Interviewer: The target is the ribonuclease P protein component from Micromonosporaceae: MLAAGQRLRRREDFAATIRNGRRAGRGALVVHYMQSVEARTEPAPRAGFVVSKAVGNAVVRNVVKRRLRHLVRPRLADLPAGSVLVVRALPDAASQRYDILESDLDQALAAVQRPRNRGGRR

The starting binder is a nanobody, numbered sequentially along its chain: EVQLVESGGGLVQPGGSLRLSCTASGMIDIILDMGWYRQAPGNQRELAATIYDGAPPSYADSVKGRFTISRDKNTVYLQMNSLKPEDTAVYYCHLEELTAADESEDYWGQGTQVTVSS

Backbone model:
């Protein structure tokens, strides 16, 4: 479970992170990551979750969302101050084993924190 | 209020090619993914191909190597090569948009018929 101060709540924060953040897909997950301009006033890392409608009905999507919150919670402390994370679950997430989701999350988190050295457009 | 307009369907012989296109219009802010689903008579709608923001495209096993999805802003394309009779279906454009904090909405086109017949 994420504490209230660790949850991303506003649509504009989700939208800004998805639009402007770094992104990486691994398996059934896509991770979006950015440093918030509000870091000076909200320094603690925050996370939000978007589960695709194609994952299943509301019950199935809530199960997936709870699993992702549990996986992300211990990893938030390792992020720099002002970090904002949005984790998206793709259709296959509903049928995926927990340990595979964990590995996908760790790989995606590592990818979004690496400097991208391609010299040009993202 | 998002609208998806498909084009490019038709009748083609086995081994032929078609290119589908779909343009999204209306008030669109954050597109999470765009893609193509298909539904043959008597079957459930199934994913054919989808392109995600931040991940490689995903393809159904039955179309891998023959279909290629691409996207340019609000337009998604499906290049279909080496068509087989089992590819005969109505192809639906799909778009998922962020609508609230952690909520999204699906949008579907009206469908375009693809018929592969000798």
């Amino acid at each position: 479970m994420l504490a209230a101060g660790q949850r991303l709540r506003r649509r504009e924060d989700f939208a800004a992170t998805i639009r402007n953040g770094r992104r990486a897909g691994r398996g059934a997950l896509v991770v979006h990551y950015m440093q918030s301009v509000e870091a000076r006033t909200e320094p603690a890392p925050r996370a939000g979750f978007v589960v695709s409608k194609a994952v299943g009905n509301a019950v199935v999507r809530n199960v997936v969302k709870r699993r992702l919150r549990h996986l992300v919670r211990p990893r938030l402390a390792d992020l720099p101050a002002g970090s904002v994370l949005v984790v998206r679950a793709l259709p296959d997430a509903a049928s995926q084993r927990y340990d595979i989701l964990e590995s996908d999350l760790d790989q995606a988190l590592a990818a979004v924190q690496r400097p991208r050295n391609r010299g040009g457009r993202r | 209020e998002v609208q998806l307009v498909e084009s490019g369907g038709g009748l083609v012989q086995p081994g032929g090619s078609l290119r589908l296109s779909c343009t999204a219009s209306g008030m669109i802010d954050i597109i999470l993914d765009m893609g193509w689903y298909r539904q043959a008579p008597g079957n459930q709608r199934e994913l054919a191909a989808t392109i995600y923001d931040g991940a490689p495209p995903s393809y159904a096993d039955s179309v891998k190597g023959r279909f290629t999805i691409s996207r340019d802003k609000n337009t998604v394309y499906l290049q279909m090569n080496s068509l087989k009779p089992e590819d005969t279906a109505v192809y639906y454009c799909h778009l998922e948009e962020l609508t609230a904090a952690d909520e999204s909405e699906d949008y579907w086109g009206q469908g375009t018929q693809v018929t592969v017949s000798s």

Designer: All structures and binding effects here are predictions, not measurements, and may be mistaken.

Interviewer: Do the binder replacements D53E and E96Y improve recognition of the target?

Designer: No, predicted recognition worsens. D53 in CDR2 forms a salt bridge with target R23 and a backbone hydrogen bond to target R88, while E96 in CDR3 hydrogen-bonds to target S52 and K53. Longer or bulkier side chains may disrupt these bonds, but the variant has no reliable pose to confirm that.

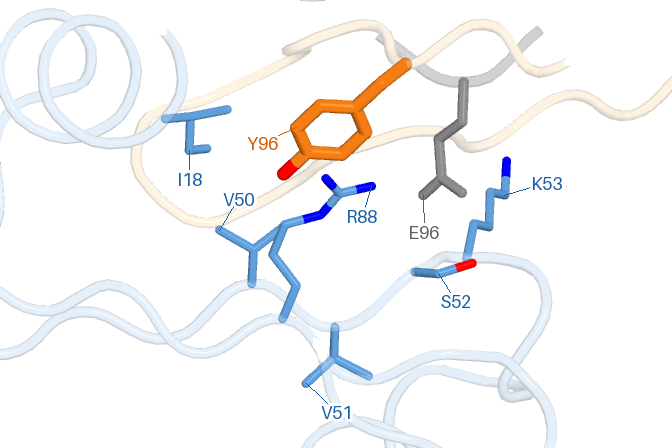
E96Y near target S52 and K53, with the old side chain gray, the new one orange and target residues blue. Throughout, dashed lines are the polar contacts of just the one model drawn; the text follows the consensus of the predictions, so the two can differ.

Interviewer: Any binding penalty from I30G with Y52R?

Designer: Yes, a large predicted penalty. I30 in CDR1 rests against target A15, I18 and R19, and Y52 against target L90 and P91. The variant's placement is uncertain, but glycine removes hydrophobic surface, and arginine brings positive charge to an already basic target.

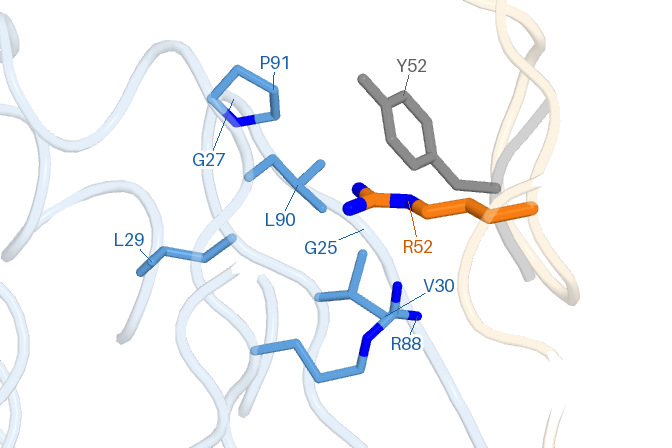
Y52R, overlaid on the earlier pose, near target L90 and P91.

Interviewer: Is L98F with S104T likely to gain or lose affinity?

Designer: Likely neither; affinity probably holds. In CDR3, L98 lies against target F14 and A15. Phenylalanine also reaches target I18 and V50 but loses the backbone hydrogen bond to target R11, perhaps an even trade. T104 keeps serine's backbone bond to target K53. The starting sequence remains the working design.

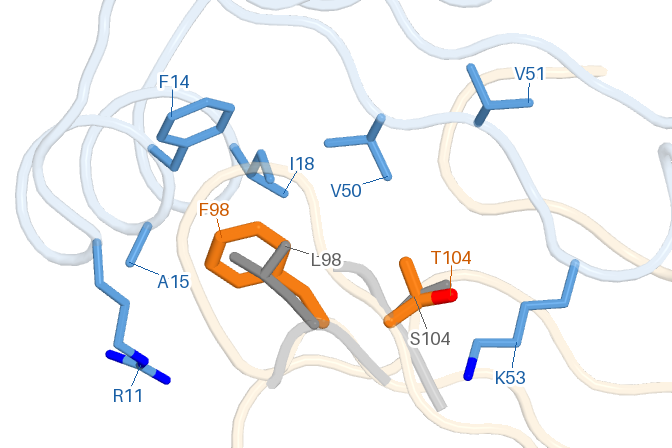
L98F and S104T with target R11, F14, I18 and K53.

Interviewer: Is G54S with E96W better, worse or the same as the working design?

Designer: Worse, by prediction, with no dependable pose. G54 in CDR2 bonds backbone to backbone with target G25, where a side chain may not fit. Tryptophan, like tyrosine earlier, removes the carboxylate of E96 beside target S52. Either could be responsible.

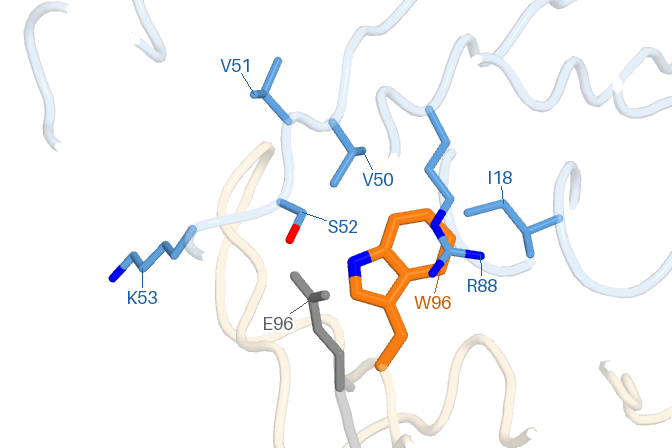
E96W near target V51, S52 and K53.

Interviewer: Claim: L98I with S104Q binds about as well as the working design. True or false?

Designer: False; it is predicted to bind worse. I98 holds target F14 but loses A15 and the bond to R11. Q104 gives up the bond to target K53, and binder D102 leaves target F14 and K65. New contacts elsewhere, including a salt bridge from binder D106 to target K53, apparently fail to compensate.

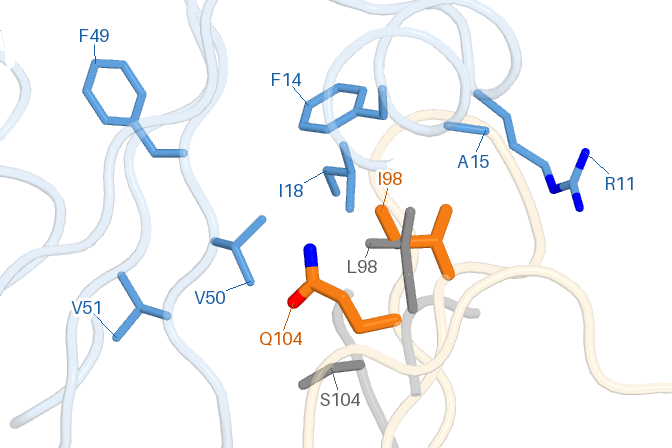
L98I and S104Q with target R11, F14, F49 and V50.

Interviewer: Your verdict on I30N with G54Y: tighter, looser or the same?

Designer: Much looser, in the prediction. Asparagine puts a polar group where I30 covers target A15 and I18, and tyrosine adds a ring at the close backbone contact with target G25. Both are plausible causes, though no trustworthy pose emerges.

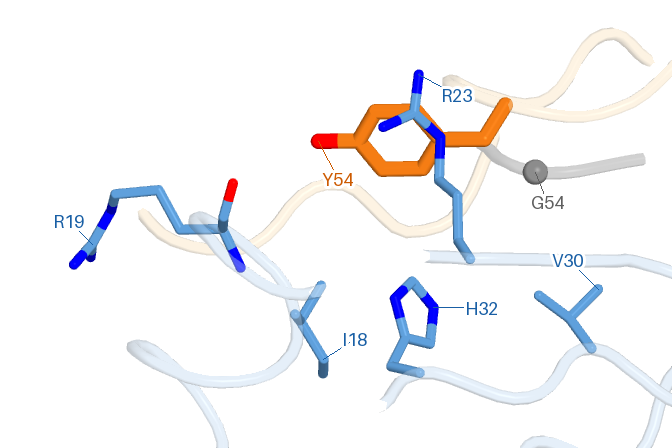
G54Y, overlaid on the earlier pose, near target R23, V30 and H32.

Interviewer: Does L32I with G54S improve recognition?

Designer: No, computed recognition worsens. In CDR1, I32 still touches target I18 and R88 but lacks leucine's backbone bond to R88, while S54 loses target G25. The binder shifts, gaining some CDR3 contacts but losing those from its D29, Y52 and E96 to target R19, L90 and S52, respectively. Even modest changes seem able to unseat it.

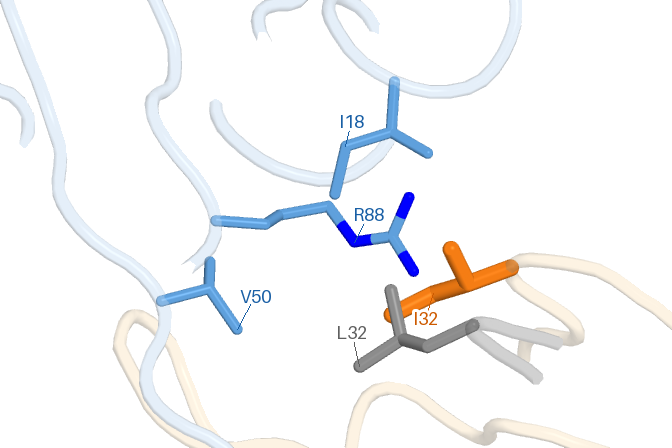
L32I with target I18, V50 and R88.

Interviewer: Is there a penalty for L32R with D106T?

Designer: Yes, a heavy one is predicted. Arginine would put positive charge beside target R88, and threonine removes a CDR3 acid lying against target K53. Poorer charge matching is a reasonable guess, as the pose is unresolved.

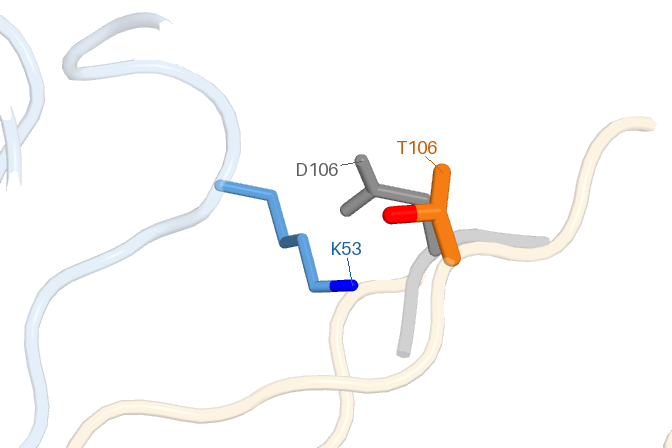
D106T, overlaid on the earlier pose, near target K53.

Interviewer: Should L32V with A55S gain or lose affinity?

Designer: It is likely to lose affinity. Valine is shorter than L32 and may fall short of target I18 and R88. Serine adds a hydroxyl where A55 only grazes target G25 and V30. Without a credible pose, I can't separate their effects.

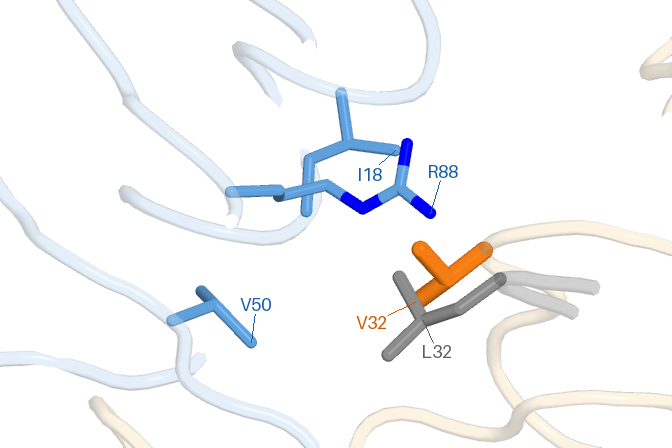
L32V near target I18, V50 and R88.

Interviewer: How does D33N with D102E compare: better, worse or the same?

Designer: Better, by prediction. E102 keeps aspartate's contact with target F14 and salt bridge to K65. It adds a salt bridge to target R69, plus packing and a hydrogen bond to the backbone of F49. N33 surrenders a salt bridge with target R88. Glutamate's extra reach plausibly outweighs that loss, though neither replacement appears alone. Both enter the working design.

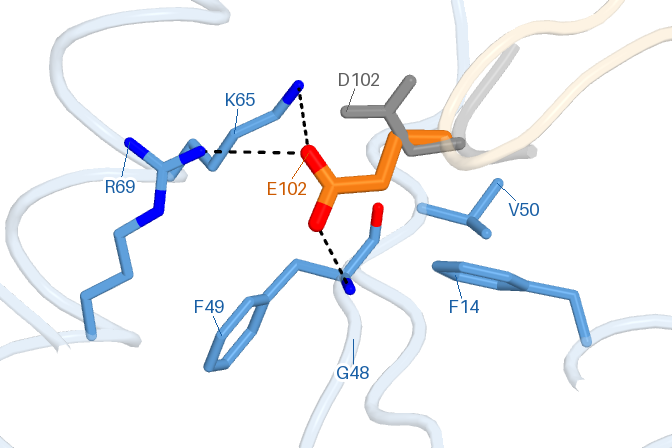
D102E with target F14, F49, K65 and R69.

Interviewer: Claim: adding E97K and D106E leaves binding about equal. True or false?

Designer: False; the variant is predicted to bind better. Position 97 in CDR3 has no stable target contact before or after, and E106 lies against target K53 as aspartate does. Elsewhere, binder Y52 gains a hydrogen bond to target S52, and binder L98 packs against target R11. The replacements' own contacts don't explain the gain. Both are carried forward.

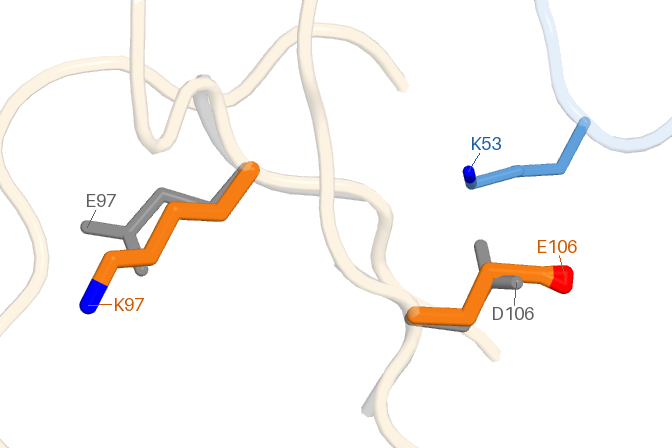
D106E and E97K, with target K53.

Interviewer: Tighter, looser or the same with L98V and A100V?

Designer: Looser, as modelled. The shorter V98 loses target R11, F14 and A15, while position 100 only brushes R11 either way. Binder E102 swaps its salt bridge with target K65 for one with R7. Binder D53 regains its original bonds, but the lost leucine packing probably matters more.

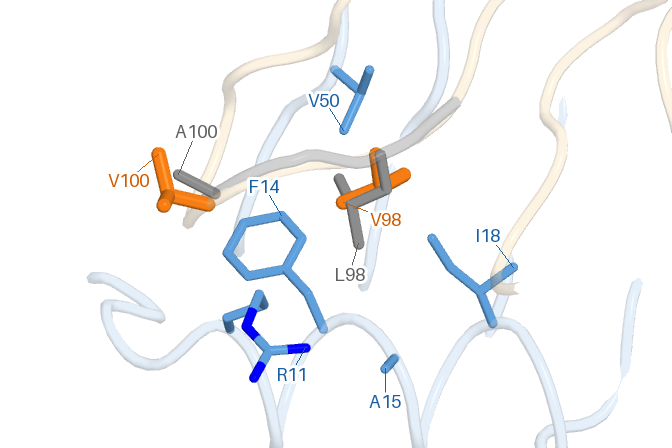
L98V and A100V with target R11, F14, A15 and I18.

Interviewer: Does D53T with A101P improve recognition?

Designer: Yes, predicted recognition improves. A101 touches only target F14, whereas proline also fits against R9, R10 and R11, and its ring may stiffen CDR3. D53 by now merely leans on target R23; T53 instead makes a backbone bond to target R88. Binder Y52 loses its bond to target S52. Either replacement could supply the gain, and both join the working design.

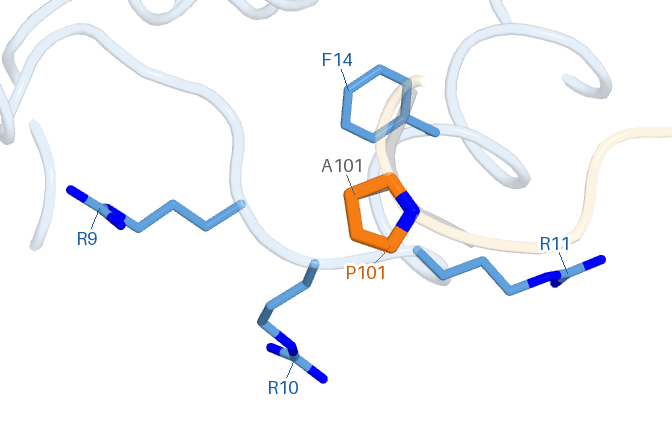
A101P with target R9, R10, R11 and F14.

Interviewer: Any penalty from E102I with S104G?

Designer: Yes, a predicted penalty. Isoleucine touches target R11 and F14 but cannot replace glutamate's bonds to F49, K65 and R69. G104 loses the backbone bond to target K53, and binder P101 slips off target R9, R10 and R11. The loop seems to lose its anchoring.

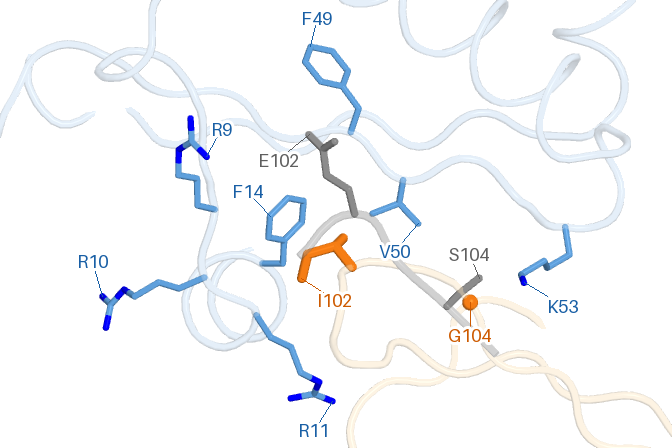
E102I and S104G with target R11, F14, F49 and K53.

Interviewer: Would you expect E102N with E106D to gain or lose affinity?

Designer: I'd expect a large loss. The shorter, neutral N102 keeps only target F14, forfeiting F49 and the salt bridges. D106 scarcely reaches target K53, and binder E96 stops packing against that lysine too. Aspartate served at 106 in the starting design, so I suspect position 102, without proof.

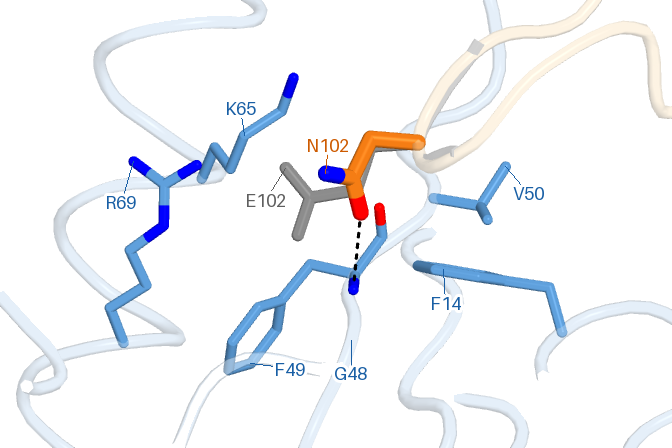
E102N with target F14, F49, K65 and R69.

Interviewer: Is I30V with G54E better, worse or the same?

Designer: Far worse, in the prediction. V30 keeps target A15 and I18 but loses R19. G54 now only skims the target, while E54 forms salt bridges with target R23 and R88 and touches V30 and H32. Yet binder T53 loses its backbone bond to target R88. New salt bridges may not repay disturbed packing and backbone geometry.

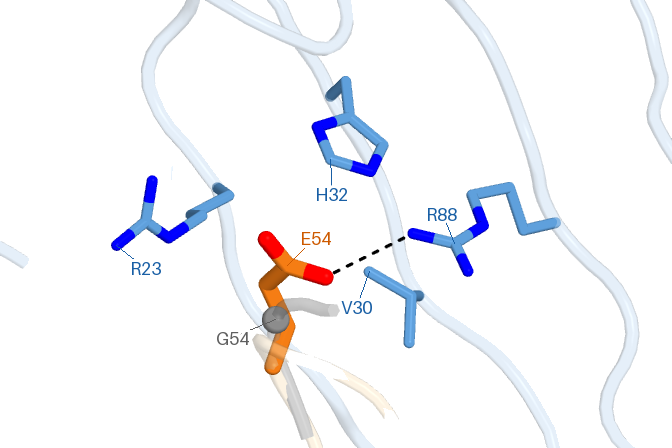
G54E with target R23, V30, H32 and R88.

Interviewer: Claim: L98F with E102D binds about as well as the working design. True or false?

Designer: False; predicted binding is worse. D102 keeps the salt bridge to target K65 but loses F14, F49 and R69. F98 reaches target V50 but loses A15 and the bond to R11, and binder P101 leaves target R9 and R10. Since L98F was tolerated in an earlier pairing, the shortened acid is the likelier cause.

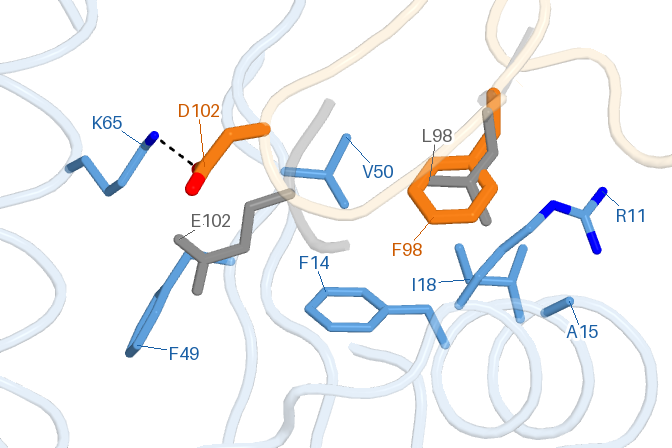
L98F and E102D with target R11, F14, V50 and K65.

Interviewer: Your verdict on G54N with L98Y?

Designer: Much looser predicted binding. N54 gains a hydrogen bond to target R23. Y98 spreads over target R11, F14, I18 and V50, but loses A15 and the backbone bond to R11. The contacts don't explain so large a drop, though crowding at 54 or a poorly accommodated tyrosine hydroxyl might.

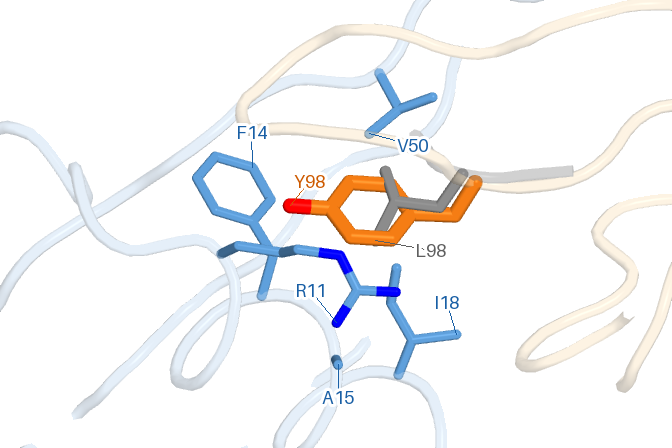
L98Y with target R11, F14, I18 and V50.

Interviewer: Does G54S with E102F improve recognition?

Designer: No, predicted recognition worsens sharply, and no convincing pose remains. Phenylalanine cannot form salt bridges with target K65 and R69, and serine again replaces the glycine near target G25. Both may contribute.

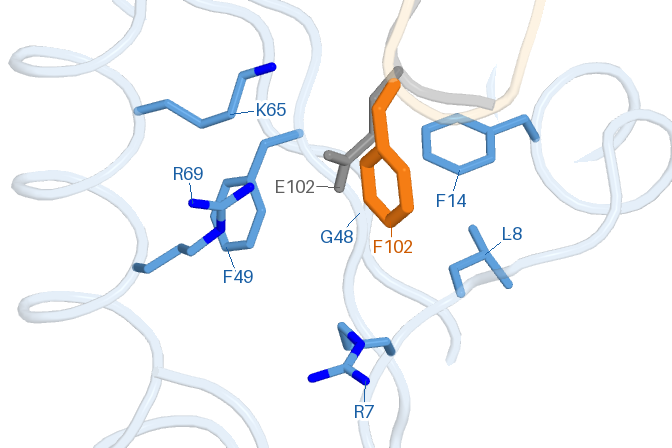
E102F near target F14, F49, K65 and R69.

Interviewer: Which design is best overall?

Designer: The one carrying D33N, D53T, E97K, A101P, D102E and D106E. It has a confidently modelled interface and is predicted to bind far better than the starting nanobody.

Its sequence is: EVQLVESGGGLVQPGGSLRLSCTASGMIDIILNMGWYRQAPGNQRELAATIYTGAPPSYADSVKGRFTISRDKNTVYLQMNSLKPEDTAVYYCHLEKLTAPEESEEYWGQGTQVTVSS

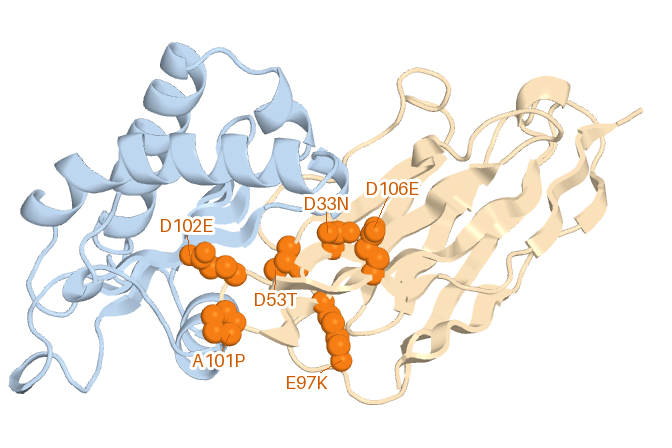
The whole final complex, with the target pale blue, the binder pale orange and side chains that differ from the start as orange spheres.

Interviewer: What does this target want from a binder?

Designer: The predictions favor well-placed acids and close hydrophobic packing, though paired replacements leave individual credit uncertain. In CDR3, they favor glutamate at 102, long enough to reach target F49, K65 and R69, and proline at 101 against target R9 to R11 and F14. Leucine suits 98, covering target F14 and A15 while its backbone bonds to R11. Binder E96, S104 and E106 hold the target's S52 and K53 region.

In the other loops, they favor an acid at 29 for target R11, isoleucine at 30 for target A15, I18 and R19, and tyrosine at 52 for target L90 and P91. Binder L32 and T53 supply backbone bonds to target R88.

They argue against anything but glycine at 54, aromatics at 96, isoleucine or valine at 32 or 98, a shorter or uncharged residue at 102, and arginine facing this basic surface. Extra salt bridges or broader packing do not by themselves ensure better predicted binding.